Researcher: The surface this nanobody covers is a patch of strands and loops on a flavin reductase like domain-containing protein from Reinekea.

Target: MWRMHVDFTHLAKAEAYRLLTHTVLPRPIAWVLTENENRSYNLAPFSYFNMVSSDPGLLMISVGHKRDGSKKDTWANIERRRRCVVHIASGQHLSAVNETARSLPAEASELVAIDASLIDEPGFDLPRLSACAVAFDCQLYDLHLLGDGPQAVIYLQVKAAYLADELLVNDPTTPDAQALDPLARLGGDDYAQLGTITGLPRPG

Starting nanobody: QVQLQESGGGLVQAGGSLRLSCAASGNILEGNRMGWYRQAPGKEREFVAAIKFDGGTDYADSVKGRFTISRDNAKNTVYLQMNSLKPEDTAVYYCASIYNGYWGQGTQVTVSS

How do they meet?

Modeller: Numbering runs sequentially along each chain. The binder's Arg33 and Asp58 form salt bridges with the target's Glu35 and Arg39 respectively, while binder Tyr99 lies against target Tyr41 and nearby loops. Every structure and outcome here is a computed prediction, not a measurement.

Researcher: The first trial is p.Gly31Asn + p.Gly56Thr. In the binder's CDR1, Gly31 makes a backbone hydrogen bond with target Asp120; Gly56, in CDR2, has no steady contact. What happens?

Modeller: The pair comes out ahead in the prediction and becomes the parent sequence, the best design so far. Asn31 only grazes target Leu118 and Ile119, Thr56 makes no steady contact, and binder Lys52 and Phe53 lose hydrogen bonds. These contacts don't explain the gain.

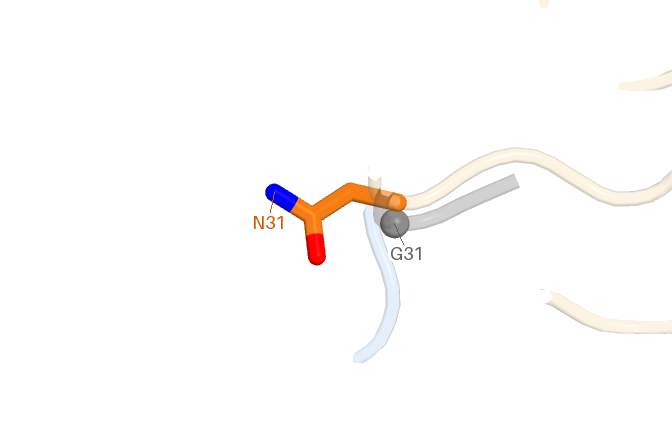
The site of p.Gly31Asn, with no target residue close enough to draw; close-ups show old side chains gray, new ones orange and target residues blue. These views use one predicted model apiece and draw its polar contacts as dashes; the text follows the consensus of the predictions, so the two can differ.

Researcher: What about p.Asp58Ile + p.Tyr59Phe in CDR2? Asp58 pairs with target Arg39, which Tyr59 just brushes.

Modeller: That is predicted to bind far more weakly, and no reliable arrangement emerges. Isoleucine cannot make the salt bridge, a plausible cause, though both residues change together.

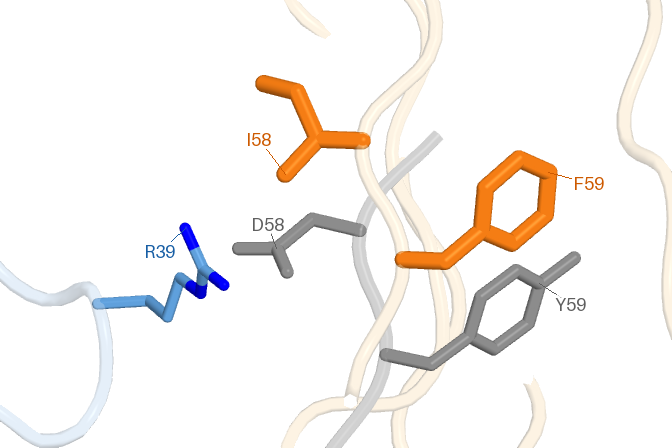
Mutations p.Asp58Ile + p.Tyr59Phe beside target Arg39.

Researcher: And p.Tyr99Ala in CDR3? Tyr99 packs against target Tyr41, Leu118, Ile119, Asp120 and Pro127, and hydrogen-bonds to Asp120.

Modeller: A large predicted loss, with the binder's placement uncertain. A methyl group probably leaves the ring's space unfilled.

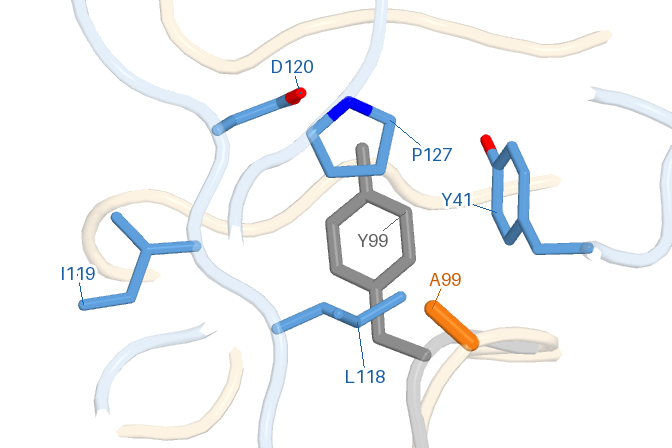
Mutation p.Tyr99Ala amid target Tyr41, Leu118, Ile119, Asp120 and Pro127.

Researcher: Take p.Tyr99His + p.Gly101Phe. Tyr99 has those same contacts, and Gly101, also in CDR3, skims target Ala108 and Val112.

Modeller: They are about level by the score, so the parent sequence stays. His99 keeps the packing and the Asp120 hydrogen bond, while Phe101 grazes target Ser109 and Val112. Histidine, another polar ring, seems able to stand in for tyrosine, at least in this pairing.

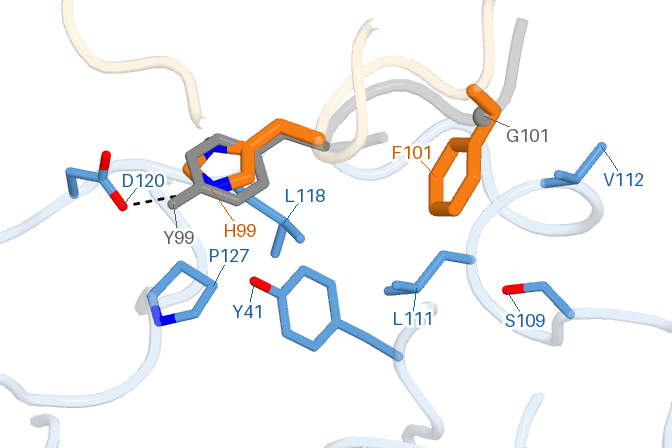
Mutations p.Tyr99His + p.Gly101Phe with target residues including Tyr41, Val112 and Asp120.

Researcher: How does p.Asp58Trp + p.Gly101Tyr fare? Asp58 holds target Arg39; Gly101 hardly reaches target Ala108 and Val112.

Modeller: It falls far behind in the prediction, without a dependable pose. I suspect the bulky, uncharged tryptophan, since phenylalanine at 101 appears tolerable, but this trial cannot separate them.

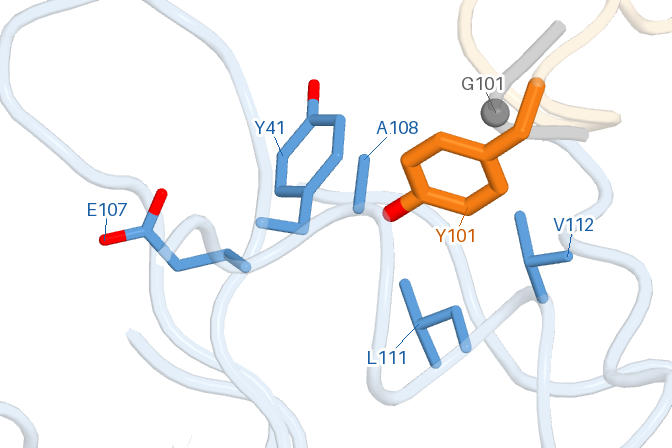
Mutation p.Gly101Tyr near target Tyr41, Ala108 and Val112.

Researcher: Then p.Tyr99Phe, removing the hydroxyl from the ring that packs by target Tyr41 and bonds to Asp120?

Modeller: It is expected to reduce affinity. Phe99 keeps the packing but loses the hydrogen bond, and the pose shifts, with binder Arg33 gaining a salt bridge to target Asp120. That suggests the hydroxyl helps position the binder.

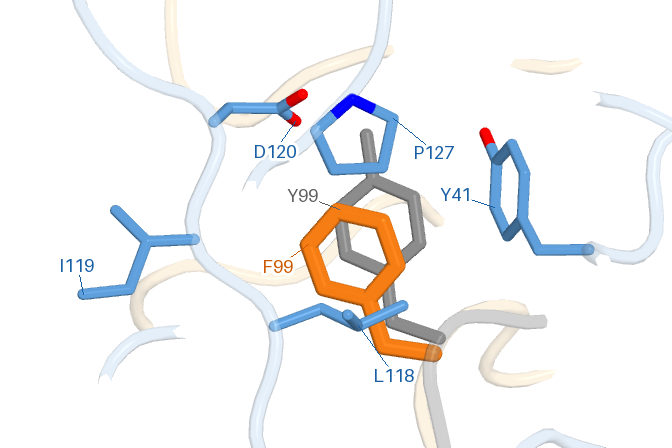
Mutation p.Tyr99Phe among target Tyr41, Leu118, Ile119, Asp120 and Pro127.

Researcher: What does p.Asp58Asn do, at the salt bridge to target Arg39?

Modeller: It is far inferior by the score, and the complex has no trustworthy pose. Asparagine has nearly aspartate's shape without its charge, so the negative charge is probably what this spot needs.

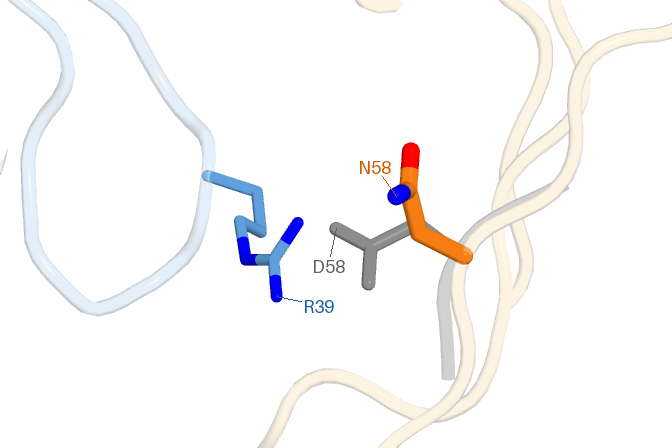
Mutation p.Asp58Asn facing target Arg39.

Researcher: Consider p.Gly101Pro, where glycine sits loosely beside target Ala108 and Val112.

Modeller: This is predicted to bind more tightly and joins the parent sequence. Pro101 packs against target Val112, and binder Lys52 gains a hydrogen bond to the backbone of target Asp125. Proline may stiffen CDR3 while offering a compact nonpolar surface.

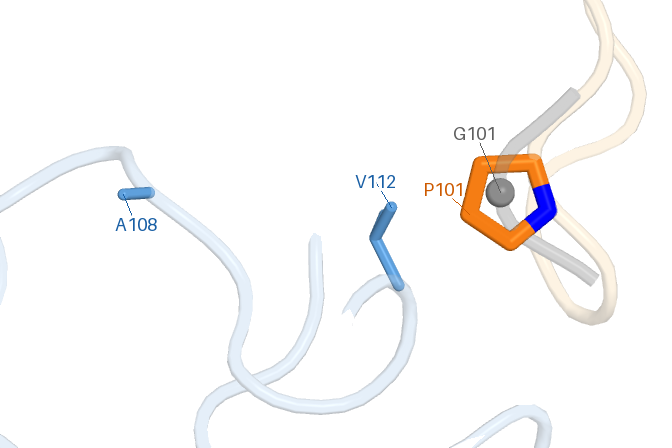
Mutation p.Gly101Pro beside target Ala108 and Val112.

Researcher: Now p.Tyr59Gln + p.Tyr99Phe. Tyr59 lightly contacts target Arg39, and Tyr99 has its packing and its bond to target Asp120.

Modeller: The predicted loss is large. Gln59 still brushes Arg39, Phe99 packs without the hydrogen bond, and binder Arg33 again pairs with Asp120. The drop exceeds that of p.Tyr99Phe alone, but the parent sequence differs too, so Gln59 is not necessarily responsible.

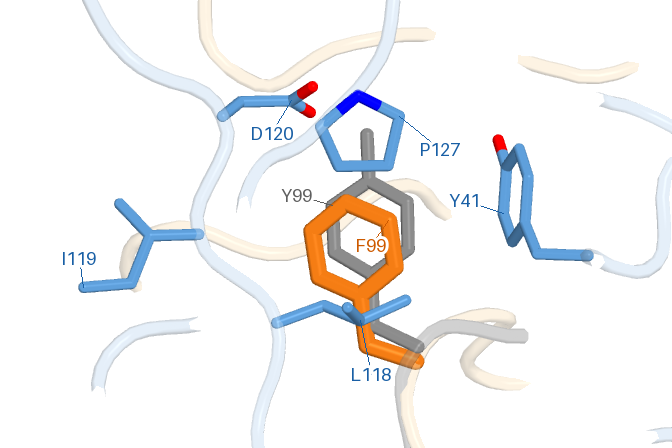
Mutation p.Tyr99Phe with target Tyr41, Leu118, Ile119, Asp120 and Pro127.

Researcher: And p.Arg33Glu + p.Tyr99Leu? Arg33, in CDR1, pairs with target Glu35, hydrogen-bonds to Tyr41 and lies near the like-charged Arg39. Tyr99 packs between target Tyr41 and the loops.

Modeller: Affinity is expected to fall sharply, and no convincing pose forms. Glutamate would repel target Glu35, and leucine offers neither ring nor hydrogen bond; either could be the cause.

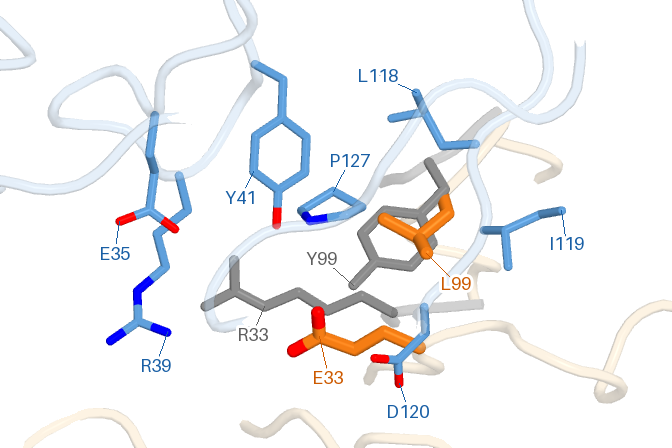
Mutations p.Arg33Glu + p.Tyr99Leu with target residues including Glu35, Tyr41 and Asp120.

Researcher: With Pro101 present, what does p.Tyr99Ala do? Tyr99 still spans target Tyr41, Leu118, Ile119, Asp120 and Pro127.

Modeller: It comes out far behind in the prediction. Ala99 merely grazes Leu118. Binder Arg33 loses target Glu35 and contacts Asp120, while binder Tyr37 and Phe47 let go of target Asn38. The ring apparently anchors contacts beyond its own.

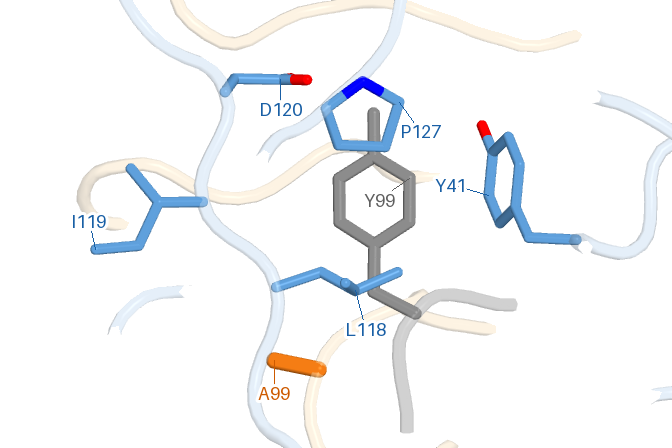
Mutation p.Tyr99Ala near target Tyr41, Leu118, Ile119, Asp120 and Pro127.

Researcher: What of p.Arg33Ser, at the residue bonded to target Glu35 and Tyr41?

Modeller: By the score it is much inferior, with no well-defined placement. Serine is short and neutral, so arginine's reach and charge likely outweigh any repulsion from target Arg39.

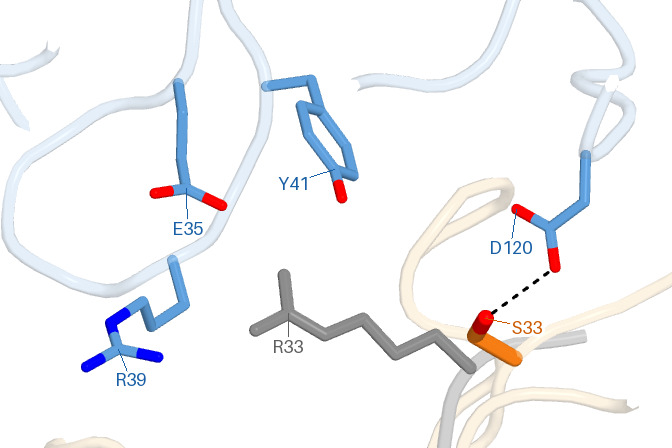
Mutation p.Arg33Ser with target Glu35, Arg39, Tyr41 and Asp120.

Researcher: How about p.Tyr99Ile, replacing the ring that touches target Tyr41 and the loop around Asp120?

Modeller: Binding is predicted to be much weaker. Ile99 packs against target Leu118, Asp120 and Pro127, but loses Tyr41, Ile119 and the hydrogen bond. Binder Arg33 pairs with Asp120 and comes near the like-charged target Arg81. Hydrophobic bulk alone seems insufficient.

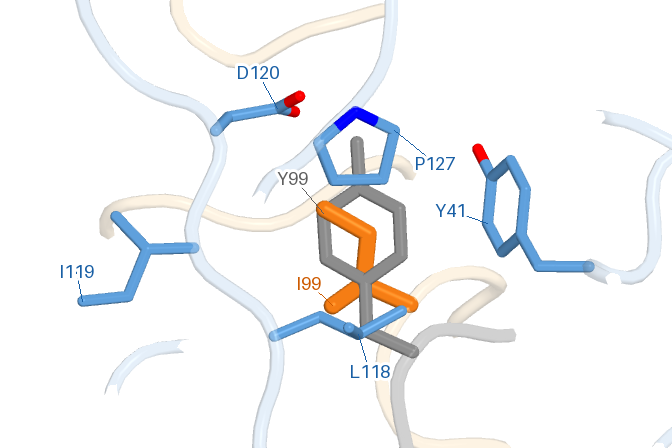
Mutation p.Tyr99Ile amid target Tyr41, Leu118, Ile119, Asp120 and Pro127.

Researcher: Next is p.Pro101Tyr. The proline rests against target Val112.

Modeller: Predicted affinity is essentially unchanged, so proline stays. Tyr101 packs against target Ser40, Ser109 and Val112, and hydrogen-bonds to both serines and the backbone of target Tyr41. Those contacts may only offset the lost rigidity. Tolerance of tyrosine here also points to Trp58 as the likelier cause of the earlier loss.

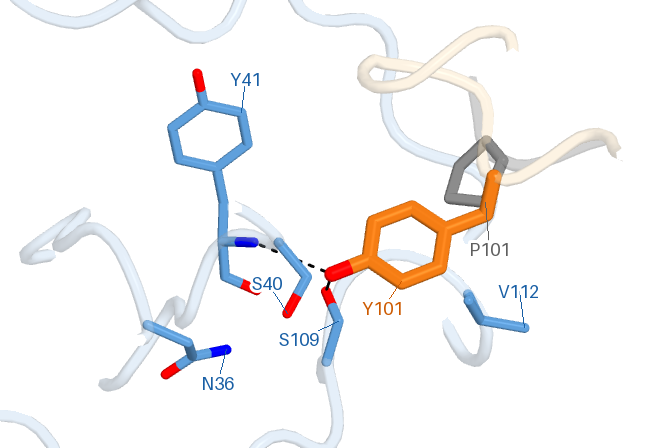
Mutation p.Pro101Tyr with target Asn36, Ser40, Tyr41, Ser109 and Val112.

Researcher: And p.Ile98Leu in CDR3, where isoleucine packs against target Tyr41?

Modeller: It is expected to enhance affinity and enters the parent sequence. Leu98 packs against target Arg39 instead. Leucine is the same size but branches farther from the backbone, which may suit the nonpolar stem of that arginine.

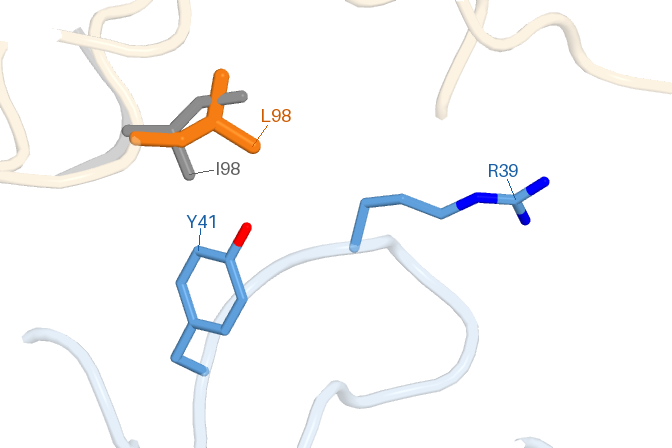
Mutation p.Ile98Leu beside target Arg39 and Tyr41.

Researcher: What about p.Asn31Ile + p.Asp58Phe? Asn31 skims target Leu118 and Ile119; Asp58 pairs with target Arg39, near the like-charged Glu35.

Modeller: The pair lands far behind in the prediction, with no credible pose. Ile31's share is unknown, but the result fits every other design lacking the negative charge at 58.

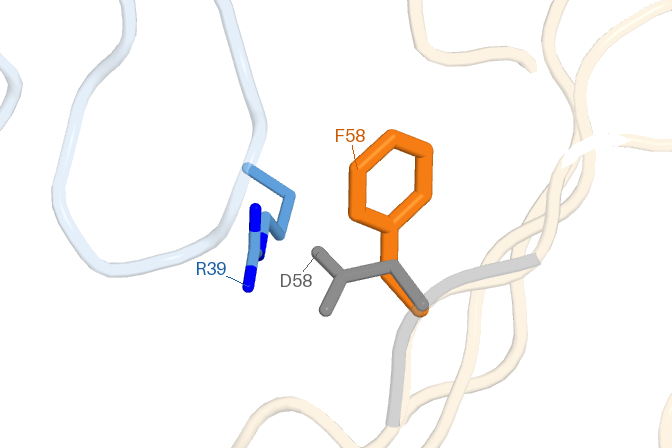
Mutation p.Asp58Phe facing target Arg39.

Researcher: Which design is best overall?

Modeller: The one carrying p.Gly31Asn + p.Gly56Thr + p.Ile98Leu + p.Gly101Pro. It is predicted to bind far more tightly than the start, with a confidently modelled interface in which Pro101 now rests against target Ala108.

Its sequence: QVQLQESGGGLVQAGGSLRLSCAASGNILENNRMGWYRQAPGKEREFVAAIKFDGTTDYADSVKGRFTISRDNAKNTVYLQMNSLKPEDTAVYYCASLYNPYWGQGTQVTVSS

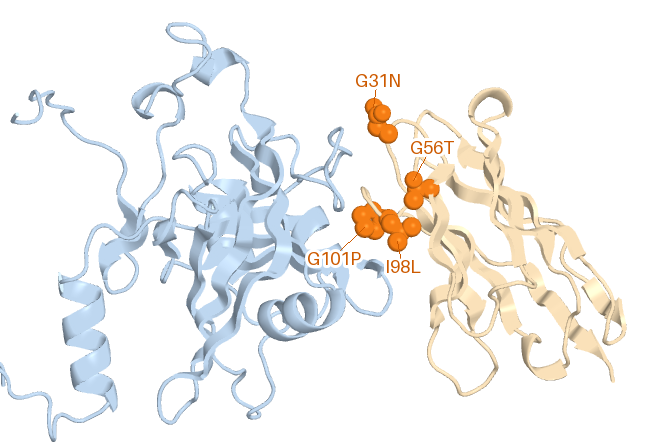
The whole final complex, target pale blue and binder pale orange, with side chains that differ from the start as orange spheres.

Researcher: So what does this target want from a binder?

Modeller: The predictions favor a long, positive side chain at binder position 33 for target Glu35 and Tyr41, and a negative one at 58 for target Arg39. At 99 they favor a ring that both packs and hydrogen-bonds to target Asp120: tyrosine, or possibly histidine. Around these, binder Tyr37, Phe47 and Leu98 hold target Asn38 and Arg39, and binder Lys52 reaches the backbone of target Asp125.

Position 101 is more permissive, with proline preferred to glycine and tyrosine about equal to proline. Asn31 and Thr56 are favored only as a pair. The predictions argue against removing the charge at 33 or 58, and against small, aliphatic or purely nonpolar aromatic side chains at 99.